# Editing a minibinder against a VOC family protein

The target is a VOC family protein.

Target sequence: MKEFNAYLNFSGNCRQAMEFYAKCLDADVQIMPFSQGPMEVTPETKDMVLHSRLSKGDQVIMASDCPPGTPMTVGNNVSICINCESRDEVDKFFGSLGEKGNVILPVQDMFWGAYFGMLTDQFGINWMLNFETPKAS

Starting binder sequence: SEARRARLLARLDRIRRFLRAKGVDLPQWYYESRRAVLEARSDEELKQAKVNIVRNLHMQVAEIVEEERRRGLQ

Predicted starting complex, target first:
Amino acid sequence: MKEFNAYLNFSGNCRQAMEFYAKCLDADVQIMPFSQGPMEVTPETKDMVLHSRLSKGDQVIMASDCPPGTPMTVGNNVSICINCESRDEVDKFFGSLGEKGNVILPVQDMFWGAYFGMLTDQFGINWMLNFETPKAS
Amino acid sequence: SEARRARLLARLDRIRRFLRAKGVDLPQWYYESRRAVLEARSDEELKQAKVNIVRNLHMQVAEIVEEERRRGLQ
């Protein structure tokens, strides 16, 4: 095994989502539209995403668009956890990723010593923002 | 339908050319997809074949792009 990567599926708004994540996380995004691959290109599909890559350091999330009419069910049983460097970074990412989204658990100090929050973003992706607070010793 | 079948076969031909241009041997899913399109007996089977082709293509493209990045062939 070389690595695990999250792969996100969208129904036509992959570019919007991945560009949004790049801005929120100060990350890089690379997008290959349908027009750069073997798919038929129509006015409706030319800007759909065949492959995209969001990266920050060694961290990579990939995503693409399902073709029109492909069934897709949004679930609540998977979340992407960002292990942040500080409380400030948790607050920053929670605020930005949560724009026009839904708070599942407001950011707070958890009984196990983390600064933690949970949200569903405007594209239906579930996020956890986590910072392991330094031990008080 | 015959039109859906023909369009999917044409897409598979474009995929073959794309993979050859990338220097990638045709993967097992390509042969399975072509068989599924040729053997489909309903529009529902053709729709499922279409979904499977696109899903496999996304994974194949992701693999190609990541391999090119690791080799510095950006």
């Amino acid at each position: 095994m070389k690595e695990f990567n999250a792969y996100l599926n969208f129904s036509g708004n992959c570019r919007q989502a991945m560009e949004f994540y790049a801005k929120c996380l100060d990350a890089d995004v690379q997008i290959m539209p349908f027009s750069q691959g073997p798919m038929e290109v129509t006015p409706e599909t030319k800007d759909m995403v065949l492959h995209s890559r969001l990266s920050k350091g060694d961290q990579v999330i990939m995503a693409s668009d399902c073709p029109p009419g492909t069934p897709m069910t949004v679930g609540n049983n998977v979340s992407i956890c960002i292990n942040c460097e500080s409380r400030d970074e948790v607050d920053k990412f929670f605020g930005s990723l949560g724009e026009k989204g839904n708070v599942i658990l407001p950011v707070q100090d958890m009984f196990w010593g983390a600064y933690f929050g949970m949200l569903t973003d405007q594209f239906g992706i579930n996020w956890m923002l986590n910072f392991e607070t330094p031990k008080a010793s | 339908s015959e039109a859906r079948r023909a369009r999917l076969l044409a897409r598979l031909d474009r995929i073959r050319r794309f993979l050859r241009a990338k220097g990638v041997d045709l993967p097992q899913w390509y042969y399975e997809s072509r068989r599924a399109v040729l053997e489909a007996r309903s529009d529902e089977e053709l729709k499922q074949a279409k979904v499977n082709i696109v899903r496999n293509l996304h994974m194949q493209v992701a693999e190609i792009v990541e391999e090119e990045r690791r080799r510095g062939l950006q």

Every structure and binding outcome described here comes from computation rather than experiment.

## V54I

The V54I variant is predicted to bind about as tightly as the parent sequence, the best design so far. In binder helix 3, Val54 rests against target Pro67, and the longer isoleucine also reaches Met39. The added nonpolar contact brings no clear benefit, and the edit is not retained.

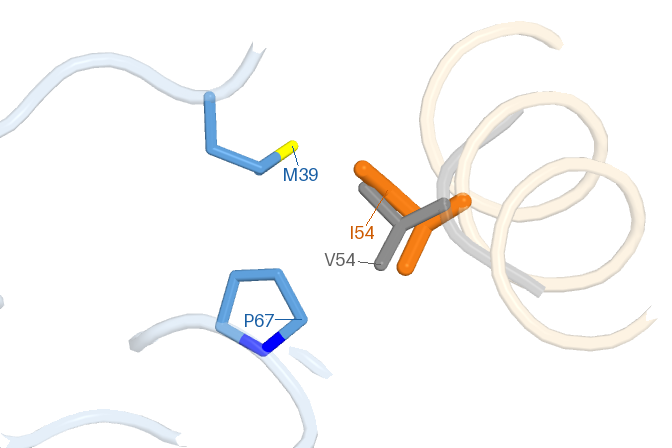
V54I beside target Met39 and Pro67, with the old side chain gray, the new one orange and target residues blue. In every panel, a dashed line is a polar contact in that particular model; only those that persist from model to model count as bonds in the text.

## V51R

V51R makes the binder's predicted binding worse. Val51, in helix 3, lies against target Thr70. With arginine there, the complex cannot be modelled reliably, so the cause remains open and the parent sequence stands.

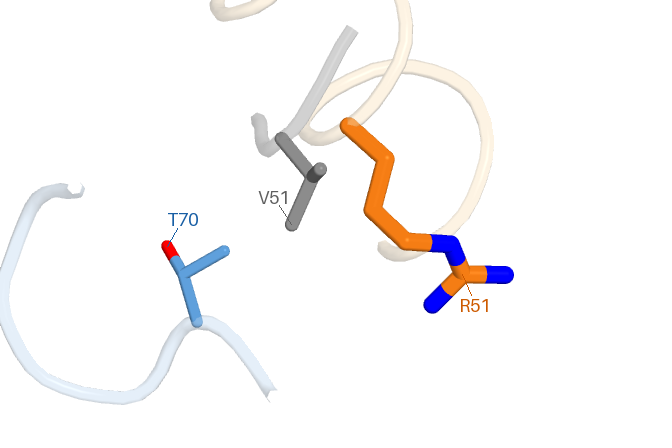
V51R with target Thr70.

## H58K/V61I

H58K/V61I leaves predicted binding essentially unmoved and is not kept. Binder His58 hydrogen-bonds to the backbone of target Leu50 and Asp65, whereas lysine bonds to Asn9 and Ser64. Binder Ile61 keeps valine's contacts with target Leu50 and His51 but loses Met32. Gains and losses may cancel.

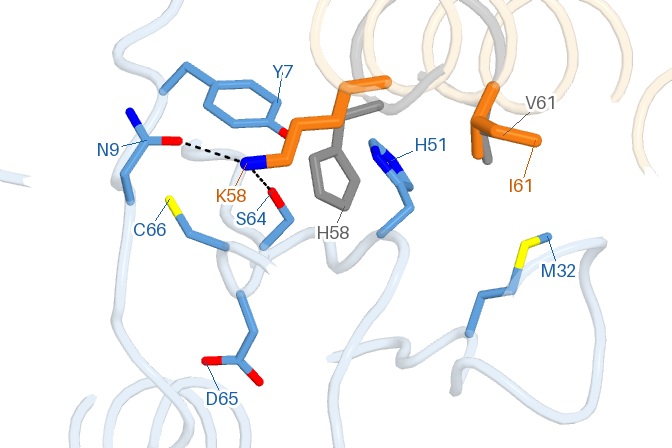
H58K/V61I among target Tyr7, Asn9, Met32, His51, Ser64, Asp65 and Cys66.

## I15M/F18N/H58W/R70Y

This variant is predicted to bind far less tightly than the parent sequence and is discarded. It yields no dependable complex. In the parent sequence, Ile15 and Phe18 of helix 1 cover target Pro38, His58 bonds to the target backbone, and Arg70 lies near target Lys2. Lost nonpolar cover or crowding by tryptophan could be responsible, but the edits cannot be separated.

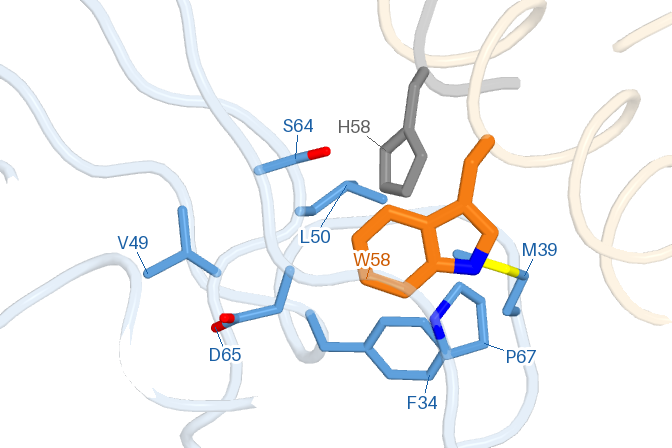
H58W near target Phe34, Met39, Leu50, Ser64 and Asp65.

## F18V/L57Q

F18V/L57Q makes predicted binding much worse, with no trustworthy arrangement of the two chains, and is dropped. Binder Phe18 contacts target Gly37 and Pro38, while Leu57 meets Pro38, Met39 and Leu50. Shrinking one side chain and making the other polar probably strips hydrophobic cover from the same patch.

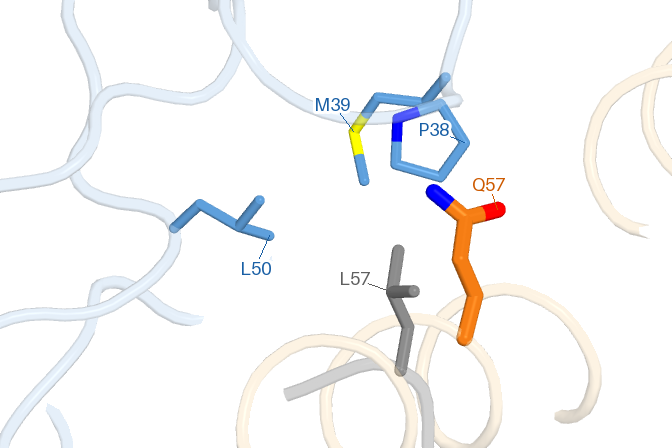
L57Q facing target Pro38, Met39 and Leu50.

## L57P/V65A/E66P/R70F

This combination severely impairs predicted binding and is rejected. It leaves the binder's placement uncertain and removes the side chains behind Leu57's nonpolar contacts, Val65's contacts with target Met32 and His51, and Glu66's salt bridge to target Arg53. Proline lacks a backbone amide hydrogen, so introducing two may also disrupt helix 3.

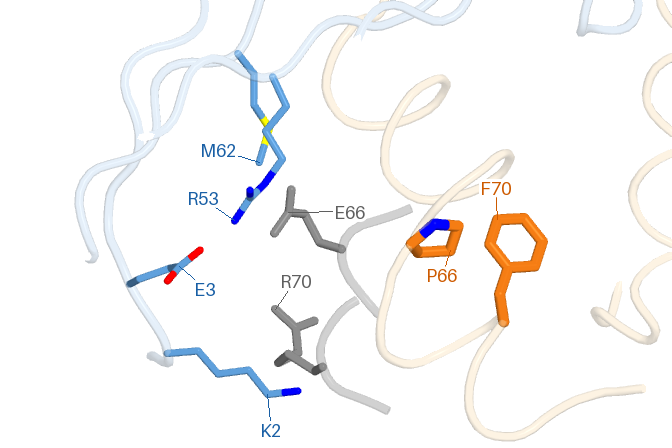
R70F and E66P, laid onto the earlier design's pose, near target Lys2, Glu3, Arg53 and Met62.

## R11D

The R11D variant is predicted to bind far more tightly and becomes the parent sequence. Arg11, in helix 1, forms a salt bridge with target Glu40. Aspartate instead hydrogen-bonds to that residue's backbone and stays against Met39, despite the neighbouring like charge.

Binder Ile15 and Ile53 now reach target Met39, and Val54 reaches Phe34, although Phe18 loses Gly37. The short side chain may let the target loop settle closer, gaining more from packing than it gives up in charge pairing.

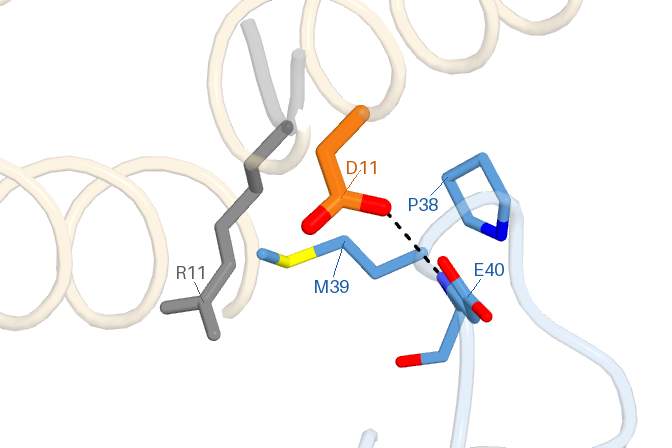
R11D beside target Pro38, Met39 and Glu40.

## I15W/R69Q

I15W/R69Q makes modelled binding much worse and is set aside. No credible complex emerges. Glutamine would relieve the repulsion between binder Arg69 and target Arg53, but tryptophan may be too bulky where Ile15 fits against target Pro38 and Met39. Neither effect is isolated.

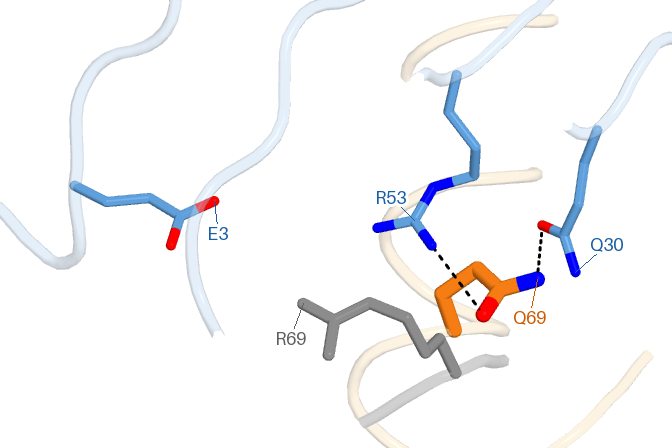
R69Q near target Glu3, Gln30 and Arg53.

## R55Y/E66Q

R55Y/E66Q sharply impairs predicted binding and is not retained. Binder Arg55 only grazes target Thr70, whereas tyrosine lies against Cys66 and Pro67. Binder Gln66 keeps the contact with target Met62 and hydrogen-bonds to Glu3, but forfeits the salt bridge to Arg53. That loss plausibly outweighs the new contacts, though tyrosine could contribute to the decline.

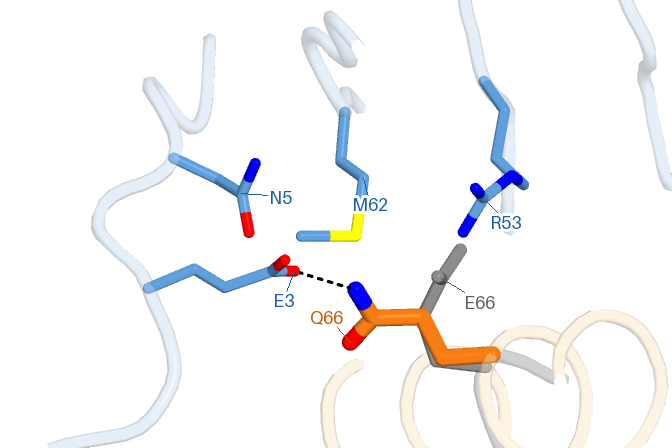
E66Q among target Glu3, Asn5, Arg53 and Met62.

## H58Y/V61I

The H58Y/V61I variant is expected to bind far less tightly, lacks a reliable modelled complex and is discarded. Binder His58 sits among target Phe34, Leu50 and Ser64, with Val61 nearby against Met32, Leu50 and His51. V61I was tolerated earlier alongside lysine, which suggests that the large tyrosine ring is the difficulty.

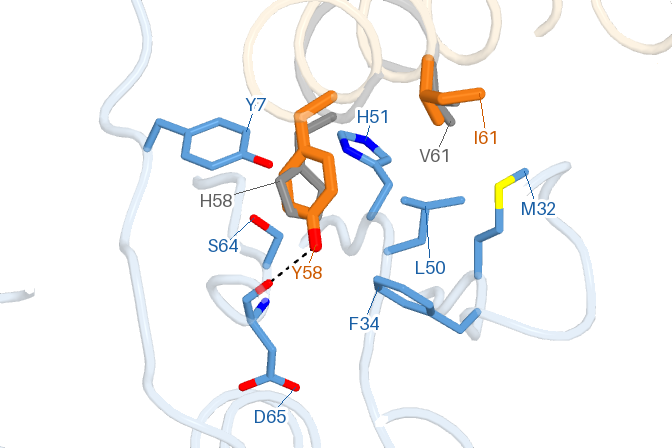
H58Y/V61I near target Tyr7, Met32, Phe34, Leu50, His51, Ser64 and Asp65.

## D11F/R55Q

D11F/R55Q makes predicted binding much worse and is dropped. Binder Phe11 touches target Pro38 and Met39 but loses the hydrogen bond to the Glu40 backbone, and Gln55 makes no lasting contact. The packing that binder Ile15, Ile53 and Val54 gained with R11D disappears, pointing to position 11 as the likelier cause.

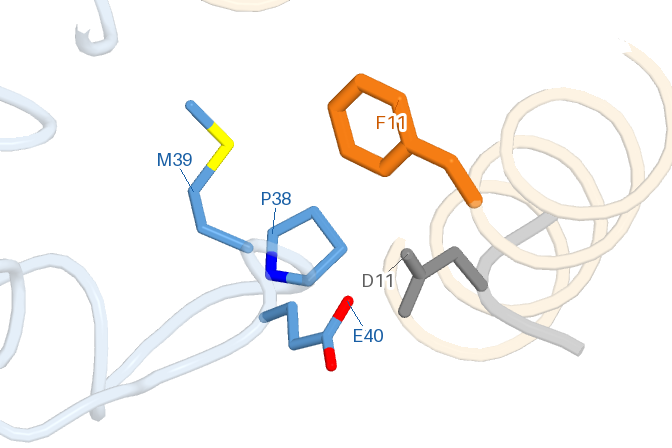
D11F beside target Pro38, Met39 and Glu40.

## A62R/V65P

A62R/V65P greatly impairs predicted binding and is rejected, with no well-defined complex to inspect. Binder Ala62 lightly brushes target His51 and Met62, and Val65 rests on His51. Arginine may lack room here, and proline may distort the helix.

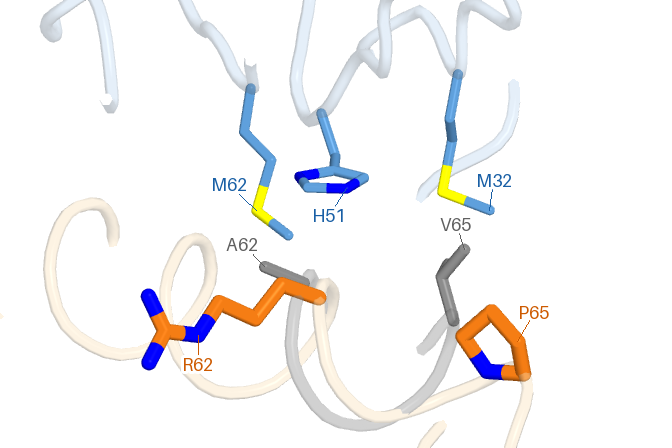
A62R/V65P near target Met32, His51 and Met62.

## H58K/V65K

The H58K/V65K variant is predicted to bind more tightly and becomes the parent sequence. Binder Lys58 gives up histidine's contacts with target Phe34 and Leu50, but keeps the bond to the Asp65 backbone and adds one to Ser64. Binder Lys65, like valine, lies against target His51.

Elsewhere, binder Val61 loses target Met32 and Leu50, and Arg70 loses a salt bridge to Glu3. A flexible hydrogen-bond donor may suit the polar groups around position 58, but H58K/V61I brought no gain, so neither lysine can take sole credit.

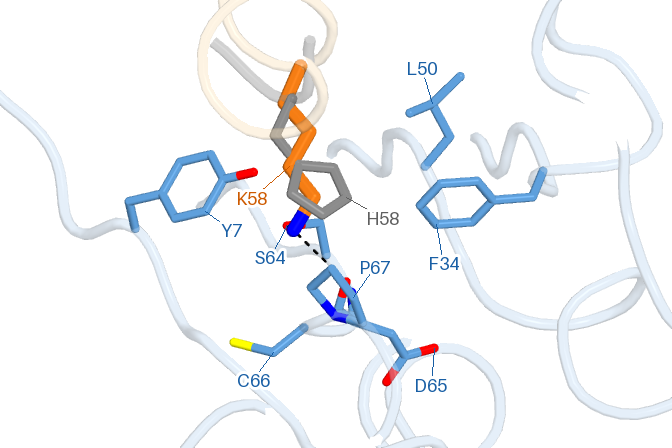
H58K among target Tyr7, Phe34, Leu50, Ser64, Asp65, Cys66 and Pro67.

## V51R/A62P

V51R/A62P makes computed binding much worse and is not kept. Binder Arg51 skims target Pro67 and Pro68, where valine now has no stable contact. Binder Pro62 presses on target His51, and Val61 regains Leu50. These additions do not explain the decline, which may reflect strain from proline within helix 3.

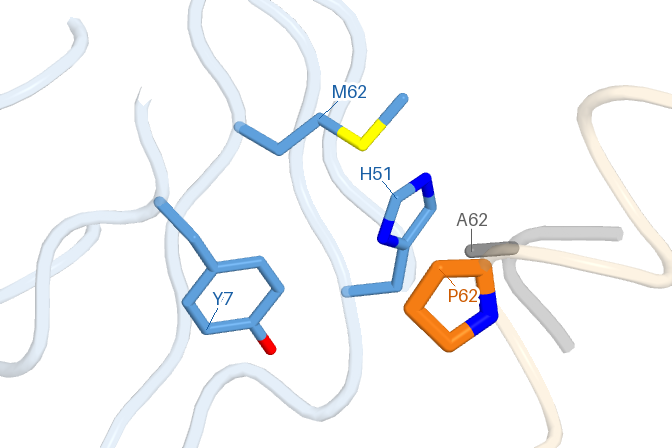
A62P, from V51R/A62P, near target Tyr7, His51 and Met62.

## A62P

A62P alone strongly impairs predicted binding and is also rejected. Proline again contacts target His51 more firmly than alanine does, while binder Arg14, in helix 1, loses a salt bridge to target Glu40. This edit is therefore sufficient for a large loss, probably because it disturbs the helical backbone.

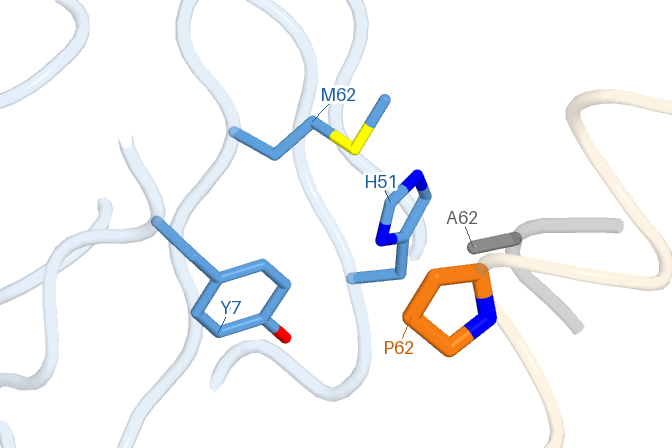
A62P alone near target Tyr7, His51 and Met62.

## K50Y/V51R/V54I/K58T

This variant is predicted to bind more tightly and becomes the parent sequence. Binder Tyr50 replaces lysine against target Met39, Arg51 now rests on Pro67, and Ile54 keeps valine's contacts with Phe34, Met39 and Pro67. Binder Thr58 gives up lysine's hydrogen bonds and only brushes target Tyr7, Leu50 and Ser64, while Arg55 gains Pro67 and Val61 regains Leu50.

Broader packing may compensate for the lost bonds. No single edit can be credited: in the starting design, V54I alone was neutral and V51R alone unfavorable, so their effects may depend on their neighbours.

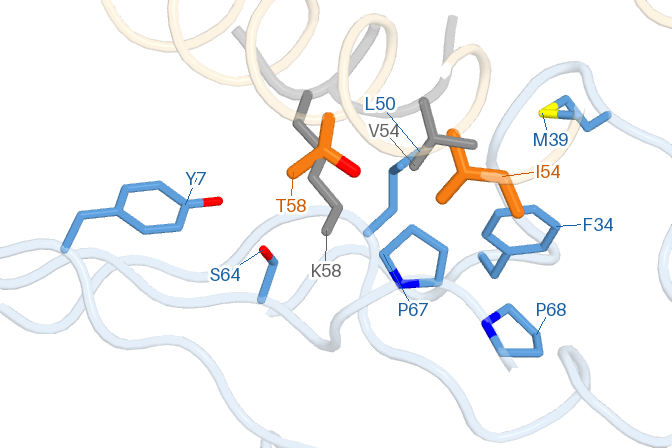
V54I and K58T among target Tyr7, Phe34, Met39, Leu50, Ser64, Pro67 and Pro68.

## D11H/L57M

D11H/L57M makes predicted binding much worse and is discarded. Binder His11 preserves the bond to the backbone of target Glu40 and the contact with Met39. Binder Met57, however, keeps only Pro38, losing leucine's contacts with target Met39 and Leu50, and Val61 loses His51. Poorer packing at position 57 is a plausible cause, although the larger side chain at 11 may also matter.

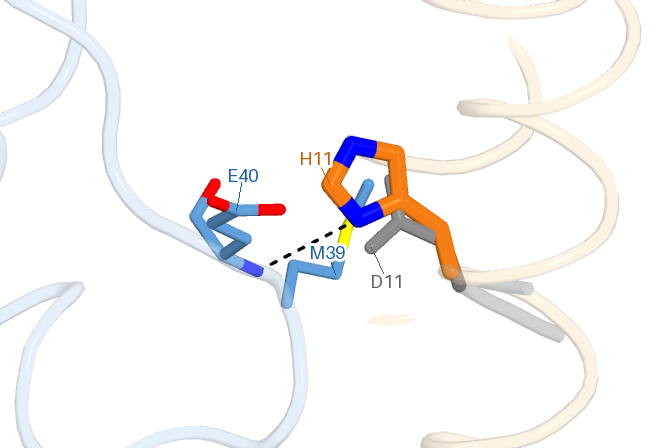
D11H beside target Met39 and Glu40.

## The final design and the target's preferences

The best design carries R11D/K50Y/V51R/V54I/K58T/V65K relative to the start, with position 58 passing from histidine through lysine to threonine. Its complex is modelled with confidence, and its predicted binding is far better than that of the starting design.

Final binder sequence: SEARRARLLADLDRIRRFLRAKGVDLPQWYYESRRAVLEARSDEELKQAYRNIIRNLTMQVAEIKEEERRRGLQ

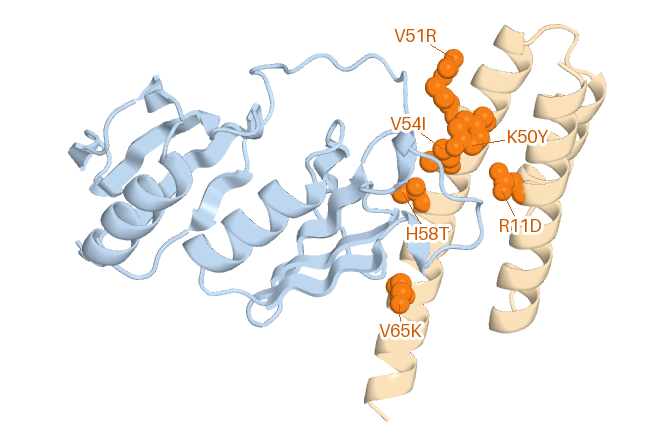
The final complex, with the target pale blue, the binder pale orange and side chains that differ from the start as orange spheres.

The predictions favor close hydrophobic packing around target Pro38 and Met39, supplied by binder Ile15, Phe18, Tyr50, Ile53, Ile54 and Leu57. They also favor aspartate at binder position 11, short and able to bond to the backbone of target Glu40, while Arg14 pairs with that residue's charge. R11D is the only edit that improves predicted binding in isolation.

Along helix 3, the favored design covers target Pro67 with Arg51, Ile54 and Arg55, Tyr7 with Met59, and His51 with Val61 and Lys65. It keeps a small alanine at 62 and an acidic Glu66 opposite target Arg53. Position 58 accepts lysine or threonine, so its hydrogen bonds appear dispensable when packing elsewhere is good.

The predictions disfavor proline within helix 3, most directly at 62. On evidence from combined edits only, they also disfavor aromatic rings at 11, large rings at 15 and 58, replacement of Phe18 or Leu57, and loss of the charge at 66.